Q: What makes this site a difficult one for a binder?

A: It asks for two chemistries at once. Greasy and aromatic side chains on the target's strands want to be covered by similar ones, while charged and polar groups among them need suitable partners or they pay for losing water. The target is a bacterial DUF4440 domain-containing protein, and the binder is a nanobody. Whether a mutation helps or hurts is computed here, from how a structure prediction model scores the modelled interface; neither structures nor binding have been measured.

Q: Here are the sequences, numbered straight along each chain rather than by an antibody scheme.
Target: MKLTIFLAAGLFFVNSLFAQDNQKEIKDVLEAQRQAWNRGDIVHYMDGYWQSDSLVFIGRSGPHYGWSNTLENYKKSYPDKAAMGLLTFDVKEIRLLDTANAFVIGAWHLKRSKDEPHGYFTLLFRKTKQGWKIIADHSSSS
Starting nanobody: QVQLQESGGGLVQAGGSLRLSCAASGSTSSIILMGWYRQAPGKQREFVAISFGGITLYAGSVKGRFTISRDNAKNTVYLQMNSLEPEDTAVYYCNVFTDDDDYWGQGTQVTVSA

Predicted complex (target, then binder):
């Protein structure tokens, strides 16, 4: 009885720590992206994305594929720091699907001199050898 | 609002197959993700499969045996379950995520007998 109780408590505590570590790691990826964006560094913003031709970015015009294509689209849409503005995120949920996959729901907001674009994102994250990476991104504007 | 209608559960012998269906109706133009979760007695709900923007993901325990598919004209997601094992016994829940809300079905029981 007593030994079994200690083993059960130990297993529960270890599982809880792994979940907290994964959620923190995913939040850190998003925070690193926010910091890169806010210094005008789209190239390092792209470090949060899976560097693969199979990366999916879904916008209003439908899905687009590939890390390089996504980078070029960001450069076109945000050609200078004024267009990029100051980015904030509101992460609403990190849903750990298993130890290597997560579905993330949140809101983005840009503060610019003339406007404040904003919207929502849903992201599919996968834990790779290089850490957690976004493998699919569906983003909207309000 | 989105309403979900699940079907296809039941009792099957080990090694058998079942196909689950989940039809979404209502404000379905904003569906982003459709998927399946399951919950066995005394266990936490666990991810089984999702479809997101043409990407499919599977839990490791079902990969190679289960296939998620989607009929966008009918706003219906399917889970084809082959080579069923007793540990697949659970209530299976359909999940549909839209641009502003998260919807769950009532659940359908799948029982796999030895």
């Amino acid at each position: 009885m007593k030994l079994t109780i200690f083993l059960a408590a130990g297993l529960f505590f270890v599982n809880s720590l792994f979940a907290q570590d994964n959620q923190k790691e995913i939040k850190d990826v998003l925070e690193a992206q926010r910091q890169a964006w806010n210094r005008g560094d789209i190239v390092h913003y792209m470090d949060g994305y899976w560097q693969s031709d199979s990366l999916v970015f879904i916008g209003r015009s439908g899905p687009h594929y590939g890390w390089s294509n996504t980078l070029e689209n960001y450069k076109k849409s945000y050609p200078d720091k004024a267009a990029m503005g100051l980015l904030t995120f509101d992460v609403k949920e990190i849903r750990l699907l298993d130890t290597a996959n997560a579905f993330v729901i949140g809101a983005w907001h840009l503060k610019r001199s003339k406007d404040e674009p904003h919207g929502y994102f849903t992201l599919l994250f996968r834990k790779t050898k290089q850490g957690w990476k976004i493998i699919a991104d569906h983003s909207s504007s309000s | 609002q989105v309403q979900l209608q699940e079907s296809g559960g039941g009792l099957v012998q080990a090694g058998g197959s079942l196909r689950l269906s989940c039809a979404a109706s209502g404000s379905t133009s904003s569906i982003i993700l459709m998927g399946w979760y399951r919950q066995a007695p005394g266990k936490q709900r666990e991810f089984v499969a999702i479809s997101f923007g043409g990407i499919t993901l599977y839990a490791g325990s079902v990969k190679g045996r289960f296939t998620i598919s989607r009929d966008n004209a009918k706003n219906t997601v399917y889970l084809q379950m082959n080579s069923l094992e007793p540990e697949d016994t659970a209530v299976y829940y359909c999940n549909v995520f839209t641009d502003d809300d998260d919807y769950w079905g009532q659940g359908t029981q799948v029982t796999v007998s030895a």
Step 1 makes two mutations in the binder: glycine 54 to proline in CDR2 and phenylalanine 97 to asparagine in CDR3. Gly54 has no steady contact; Phe97 packs against target Phe103, Ile105 and Thr122. Summarise the binding consequence.

A: Enhanced binding, by prediction, so the double mutant becomes the current lead. Pro54 now packs on target Val56, Ile58 and Pro63, while Asn97 keeps Phe103 and Ile105 but gives up Thr122. Binder Tyr37 also gains a hydrogen bond to target Arg95. Proline's added nonpolar surface probably suits its new neighbours, but the two mutations can't be credited separately.

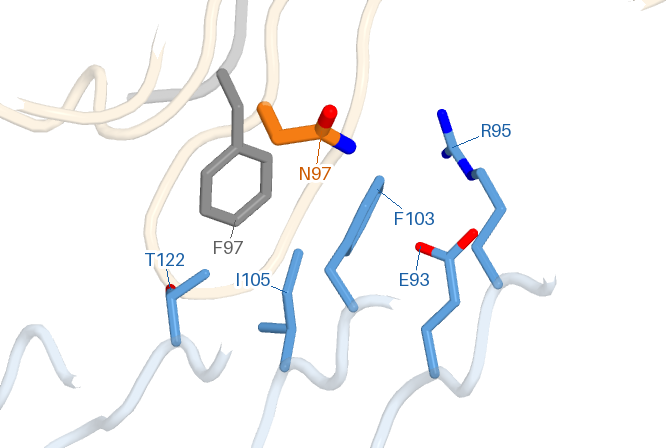
Phenylalanine 97 to asparagine, old side chain gray and new one orange, near target residues Arg95, Phe103, Ile105 and Thr122 in blue. Dashes in these pictures mark polar contacts in a single prediction; the text goes by what most predictions agree on, which may be fewer bonds.

Q: Step 2 is asparagine 95 to tyrosine, in CDR3. Asn95 hydrogen-bonds to target Arg95. Rate it as positive, negative or null for affinity.

A: Negative, most likely, so the current lead stays. In the model Tyr95 packs on target Phe103 instead, and the hydrogen bonds to Arg95 from both position 95 and binder Tyr37 disappear. The new aromatic contact probably doesn't repay that lost polar pairing.

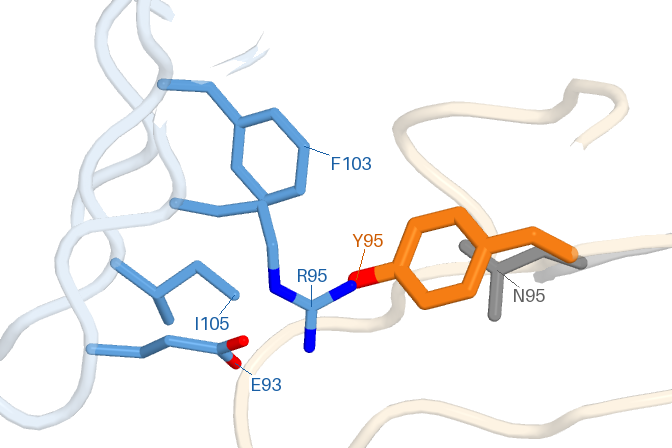
Asparagine 95 to tyrosine, near target residues Glu93, Arg95, Phe103 and Ile105.

Q: Step 3 is aspartate 99 to serine, in CDR3. Asp99 rests against target Tyr120. Would you expect it to help this binder engage the target?

A: No, the prediction is that it hinders engagement, and the lead is unchanged. Ser99 still touches Tyr120, so the listed contacts don't explain the loss. Serine is smaller and has no charge, and either difference might matter.

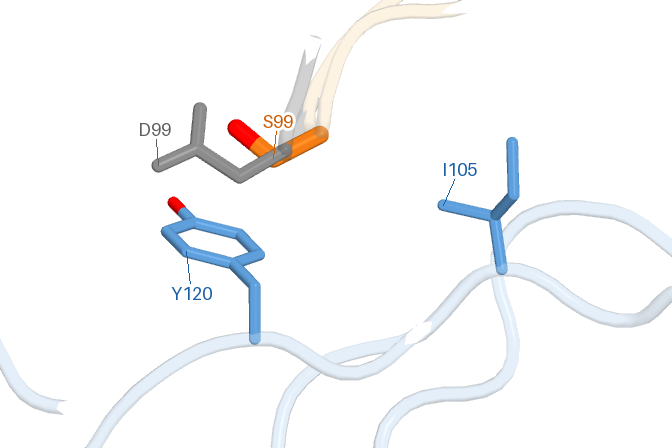
Aspartate 99 to serine, near target residues Ile105 and Tyr120.

Q: Step 4 is isoleucine 32 to valine, in CDR1. Ile32 packs on target Thr122 and His138. Summarise the binding consequence.

A: Enhanced binding is predicted, and Val32 joins the current lead. It packs on the same two residues, so the contacts don't show where the gain comes from. What they do show is that a slightly smaller nonpolar side chain still covers this spot.

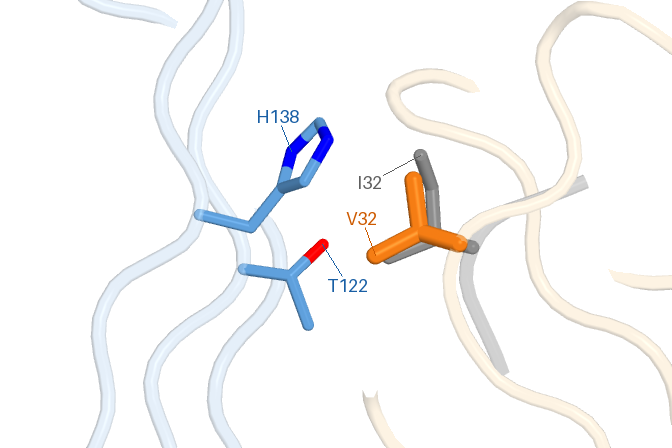
Isoleucine 32 to valine, near target residues Thr122 and His138.

Q: Step 5 is leucine 33 to alanine, also in CDR1. Leu33 packs on target Phe103. Rate it for affinity.

A: Strongly negative, most likely; the lead stays. The model no longer places this variant with confidence, so it offers no new contacts to read. Alanine probably leaves too little nonpolar surface against Phe103.

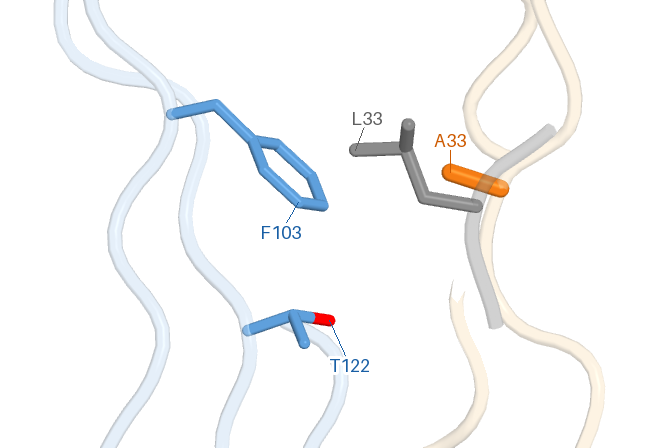
Leucine 33 to alanine, near target residues Phe103 and Thr122.

Q: Step 6 is asparagine 97 to glycine. Asn97, which arrived in step 1, packs on target Phe103 and Ile105. Would you expect glycine to help?

A: No, it should hinder engagement badly, according to the model, and Asn97 remains. Gly97 makes no lasting contact with the target. With no side chain, it probably can't replace what asparagine provides.

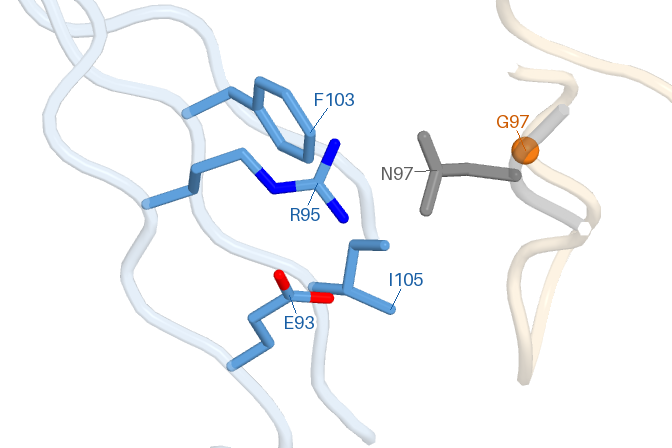
Asparagine 97 to glycine, near target residues Glu93, Arg95, Phe103 and Ile105.

Q: Step 7 tries threonine at the same position, asparagine 97 to threonine, again replacing the contacts with Phe103 and Ile105. Summarise the binding consequence.

A: Sharply reduced binding, by prediction, so the lead holds. Thr97 keeps Ile105 but loses Phe103, and a new contact between binder Leu57 and target Leu124 doesn't rescue it. Threonine is polar too, so polarity alone doesn't seem to be enough; asparagine's amide, which glycine and threonine both lack, may be what counts.

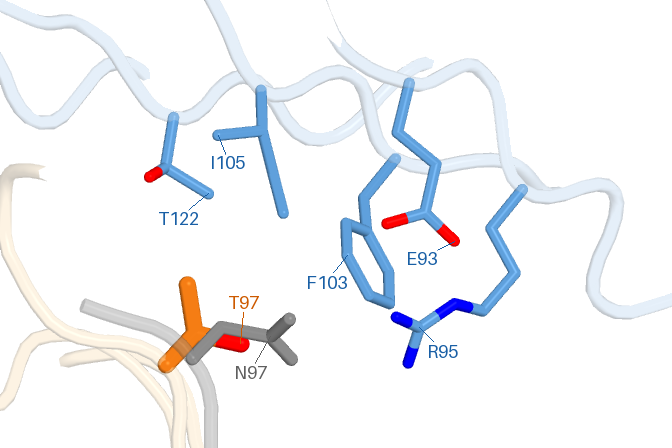
Asparagine 97 to threonine, near target residues Arg95, Phe103, Ile105 and Thr122.

Q: Step 8 pairs isoleucine 55 to threonine in CDR2 with threonine 98 to serine in CDR3. Ile55 lightly touches target Val56, Leu124 and Ala136; Thr98 only grazes Ile105. Rate the pair.

A: Negative, most likely, and by a wide margin; the lead is kept. Thr55 retains the same light touches, Ser98 loses its one contact, and binder Val32 no longer packs on Thr122. A more polar side chain at 55 may suit these nonpolar neighbours poorly, but the pair doesn't separate the two effects.

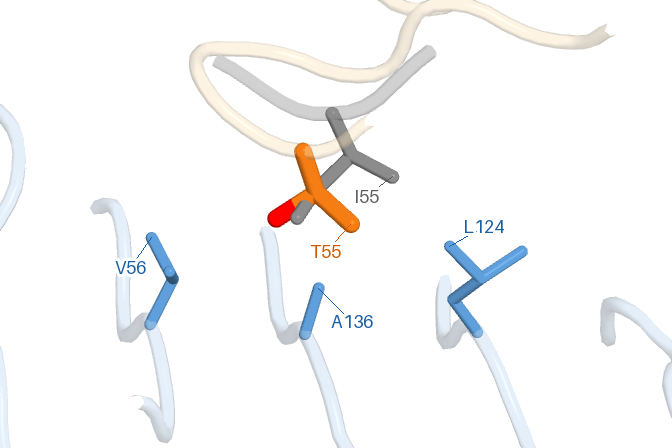
Isoleucine 55 to threonine, near target residues Val56, Leu124 and Ala136.

Q: Step 9 changes the same two positions differently: isoleucine 55 to valine and threonine 98 to leucine. The old contacts are those of step 8. Would you expect this pair to help?

A: Engagement seems essentially unaffected in the prediction, so the current lead stays as it is. Val55 makes the same light touches, Leu98 has no steady contact, and Val32 again loses Thr122. Since that loss also occurs in step 8, it can't explain why the two pairs differ. Valine's nonpolar character at 55 is one plausible reason.

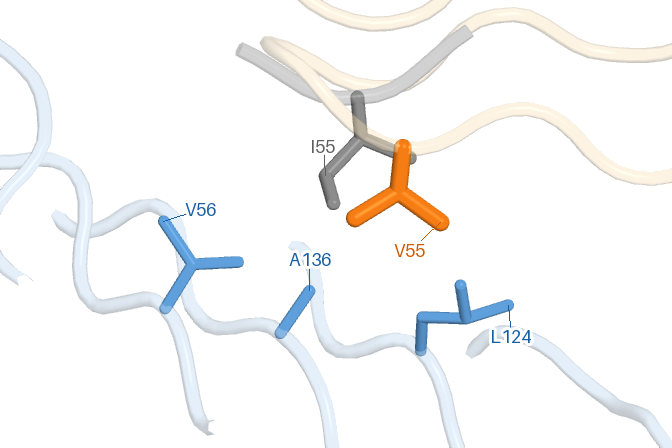
Isoleucine 55 to valine, near target residues Val56, Leu124 and Ala136.

Q: Step 10 lengthens two CDR3 acids: aspartate 99 to glutamate and aspartate 100 to glutamate. Both aspartates lie against target Tyr120. Summarise the binding consequence.

A: Enhanced binding is expected, and both glutamates enter the current lead. Each still packs on Tyr120, but Glu99 now hydrogen-bonds to target Ser140 and Glu100 to Tyr120. The longer side chains probably reach partners that aspartate doesn't, though the gain belongs to the pair.

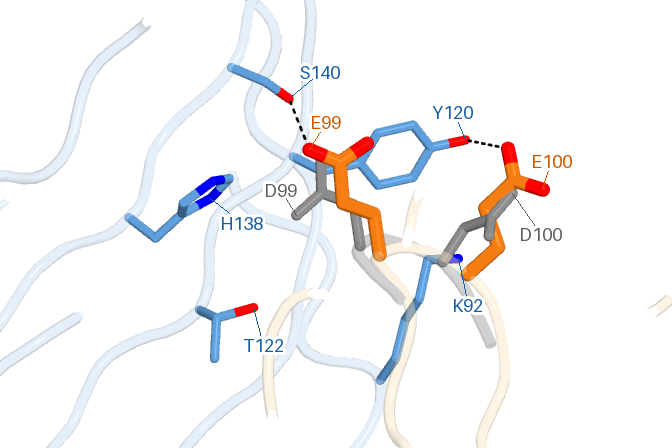
Aspartates 99 and 100 to glutamate, near target residues Lys92, Tyr120, Thr122, His138 and Ser140.

Q: Step 11 is aspartate 102 to serine, in CDR3. Asp102 forms a salt bridge with target Arg95 but sits close to Glu93, which has the same charge. Rate it.

A: Positive, most likely, so Ser102 is carried forward in the lead. It hydrogen-bonds to Arg95, and binder Asn97 now does the same, giving up its packing on Phe103 and Ile105. Relief from the repulsion with Glu93 probably outweighs the lost salt bridge.

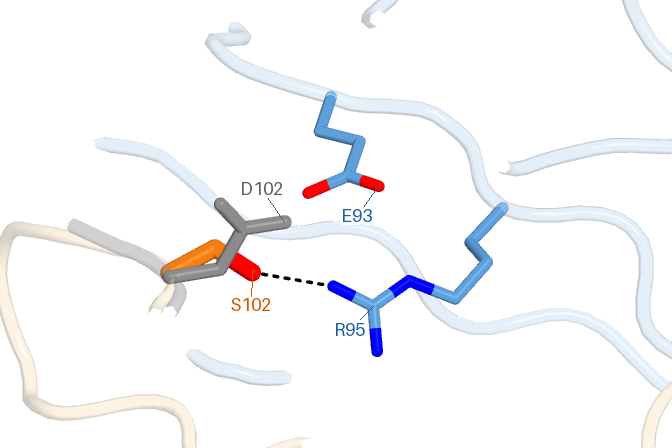
Aspartate 102 to serine, near target residues Glu93 and Arg95.

Q: Step 12 is phenylalanine 52 to lysine, in CDR2. Phe52 packs on target Ile58, Phe103, Thr122, Leu124, Ala136 and His138. Would you expect lysine to help?

A: No, the model expects it to hinder engagement severely, and Phe52 stays. There is no reliable placement from which to read new contacts. A positive charge is probably a poor substitute for an aromatic ring in such a largely nonpolar setting.

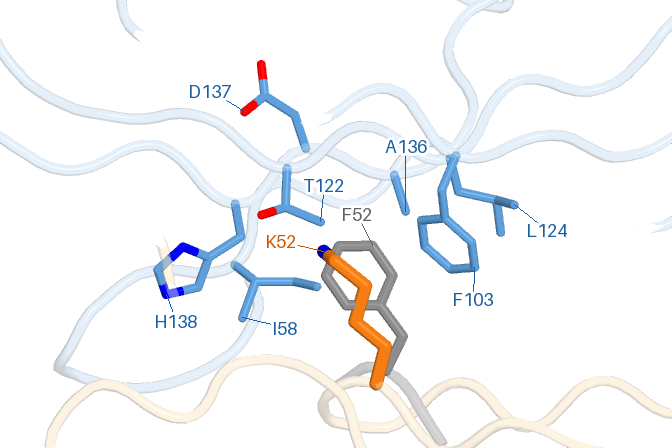
Phenylalanine 52 to lysine, laid onto the earlier design's pose, near target residues Ile58, Phe103, Leu124 and His138.

Q: Step 13 combines two CDR2 mutations: isoleucine 50 to tryptophan and proline 54 to threonine. Ile50 packs on target Leu97 and Phe103, Pro54 on Ile58 and Pro63. Summarise the binding consequence.

A: Much reduced binding, by prediction; the lead is unchanged. The variant has no trustworthy modelled pose. Tryptophan may be too bulky for position 50, but the proline is lost as well, so the blame can't be assigned.

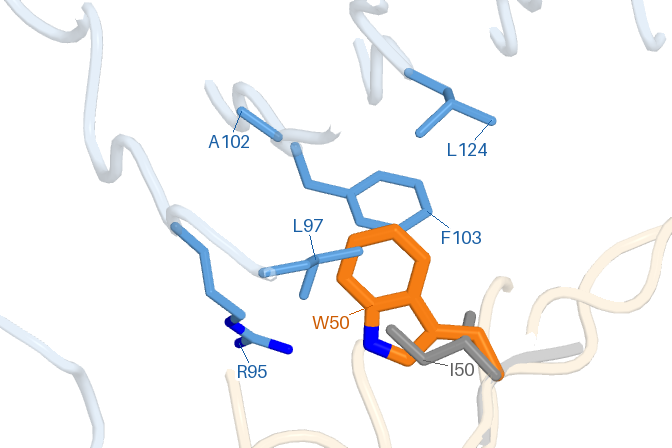
Isoleucine 50 to tryptophan, laid onto the earlier design's pose, near target residues Arg95, Leu97, Phe103 and Leu124.

Q: Step 14 enlarges two side chains: leucine 33 to phenylalanine and phenylalanine 52 to tryptophan. Leu33 packs on Phe103, and Phe52 has the broad contacts described in step 12. Rate the pair.

A: Negative, most likely, and heavily so; the lead stays. Phe33 adds Ile105 and Thr122, and Trp52 gains Leu123 but loses Ile58. Meanwhile Glu99 and Glu100 lose their hydrogen bonds to Ser140 and Tyr120. The added bulk may disturb the fit elsewhere, with either mutation possibly responsible.

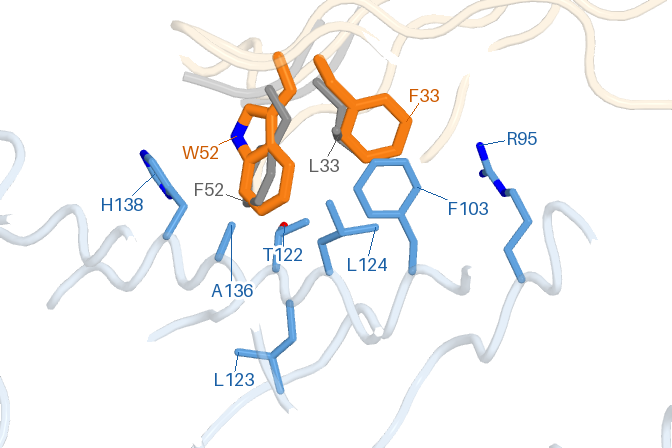
Leucine 33 to phenylalanine and phenylalanine 52 to tryptophan, near target residues Phe103, Thr122, Leu123, Leu124 and His138.

Q: Step 15 is isoleucine 50 to arginine, replacing the packing on Leu97 and Phe103. Would you expect it to help?

A: No, a severe loss of engagement is predicted, and Ile50 remains. Again the model gives no dependable pose. Arginine brings a positive charge towards nonpolar neighbours, with target Arg95 also in the area, which is probably unfavourable.

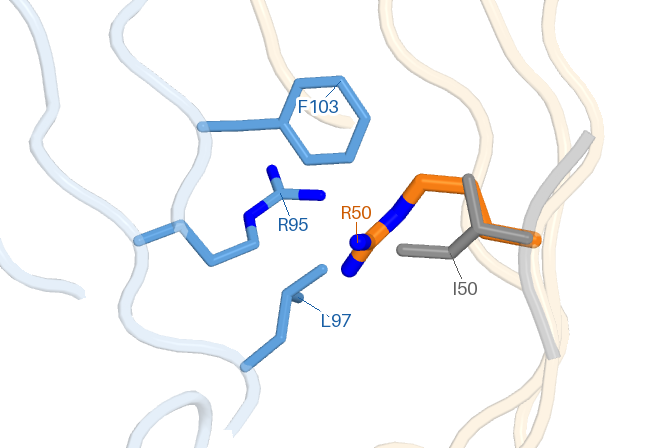
Isoleucine 50 to arginine, laid onto the earlier design's pose, near target residues Arg95, Leu97 and Phe103.

Q: Step 16 pairs proline 54 to threonine with isoleucine 55 to leucine. Pro54 packs on Ile58 and Pro63, Ile55 on Val56 and Leu124. Summarise the binding consequence.

A: Greatly reduced binding, by prediction, so the lead stands. Thr54 trades its packing for a hydrogen bond to target Tyr65, while Leu55 keeps only a faint touch on Leu124. Lost nonpolar contact is the likely cause, shared in unknown proportion between the two.

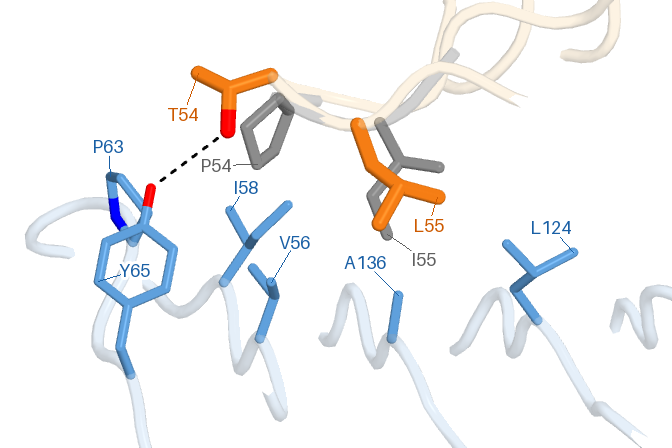
Proline 54 to threonine and isoleucine 55 to leucine, near target residues Val56, Ile58, Pro63, Tyr65 and Leu124.

Q: Which design is best overall?

A: The lead from step 11, carrying Val32, Pro54, Asn97, Glu99, Glu100 and Ser102. It is predicted to bind far better than the starting nanobody.
Final nanobody: QVQLQESGGGLVQAGGSLRLSCAASGSTSSIVLMGWYRQAPGKQREFVAISFGPITLYAGSVKGRFTISRDNAKNTVYLQMNSLEPEDTAVYYCNVNTEEDSYWGQGTQVTVSA

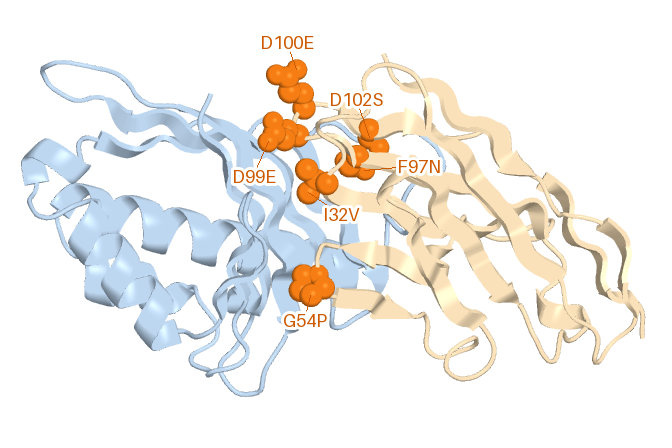
The whole final complex, target pale blue and binder pale orange, with side chains that differ from the start as orange spheres.

Q: So what does this target want from a binder?

A: The predictions favor a nonpolar core with polar groups around it. Phe52 is central, and lysine there is strongly disfavored. Leu33 and Ile50 should stay nonpolar and of medium size: alanine fails at 33 and arginine at 50, while larger aromatics were tried only alongside other mutations. Valine serves well at 32. Proline at 54 and isoleucine or valine at 55 look suitable, though the evidence there comes from paired mutations.

Around target Arg95, the predictions favor asparagine at 95 and 97 and an uncharged serine at 102, where an acid would also face Glu93. Near Tyr120 and Ser140, they favor glutamates at 99 and 100, credited as a pair. The things to avoid are charge in the nonpolar core, shrinking Leu33, and giving up the polar partners of Arg95 for more aromatic surface.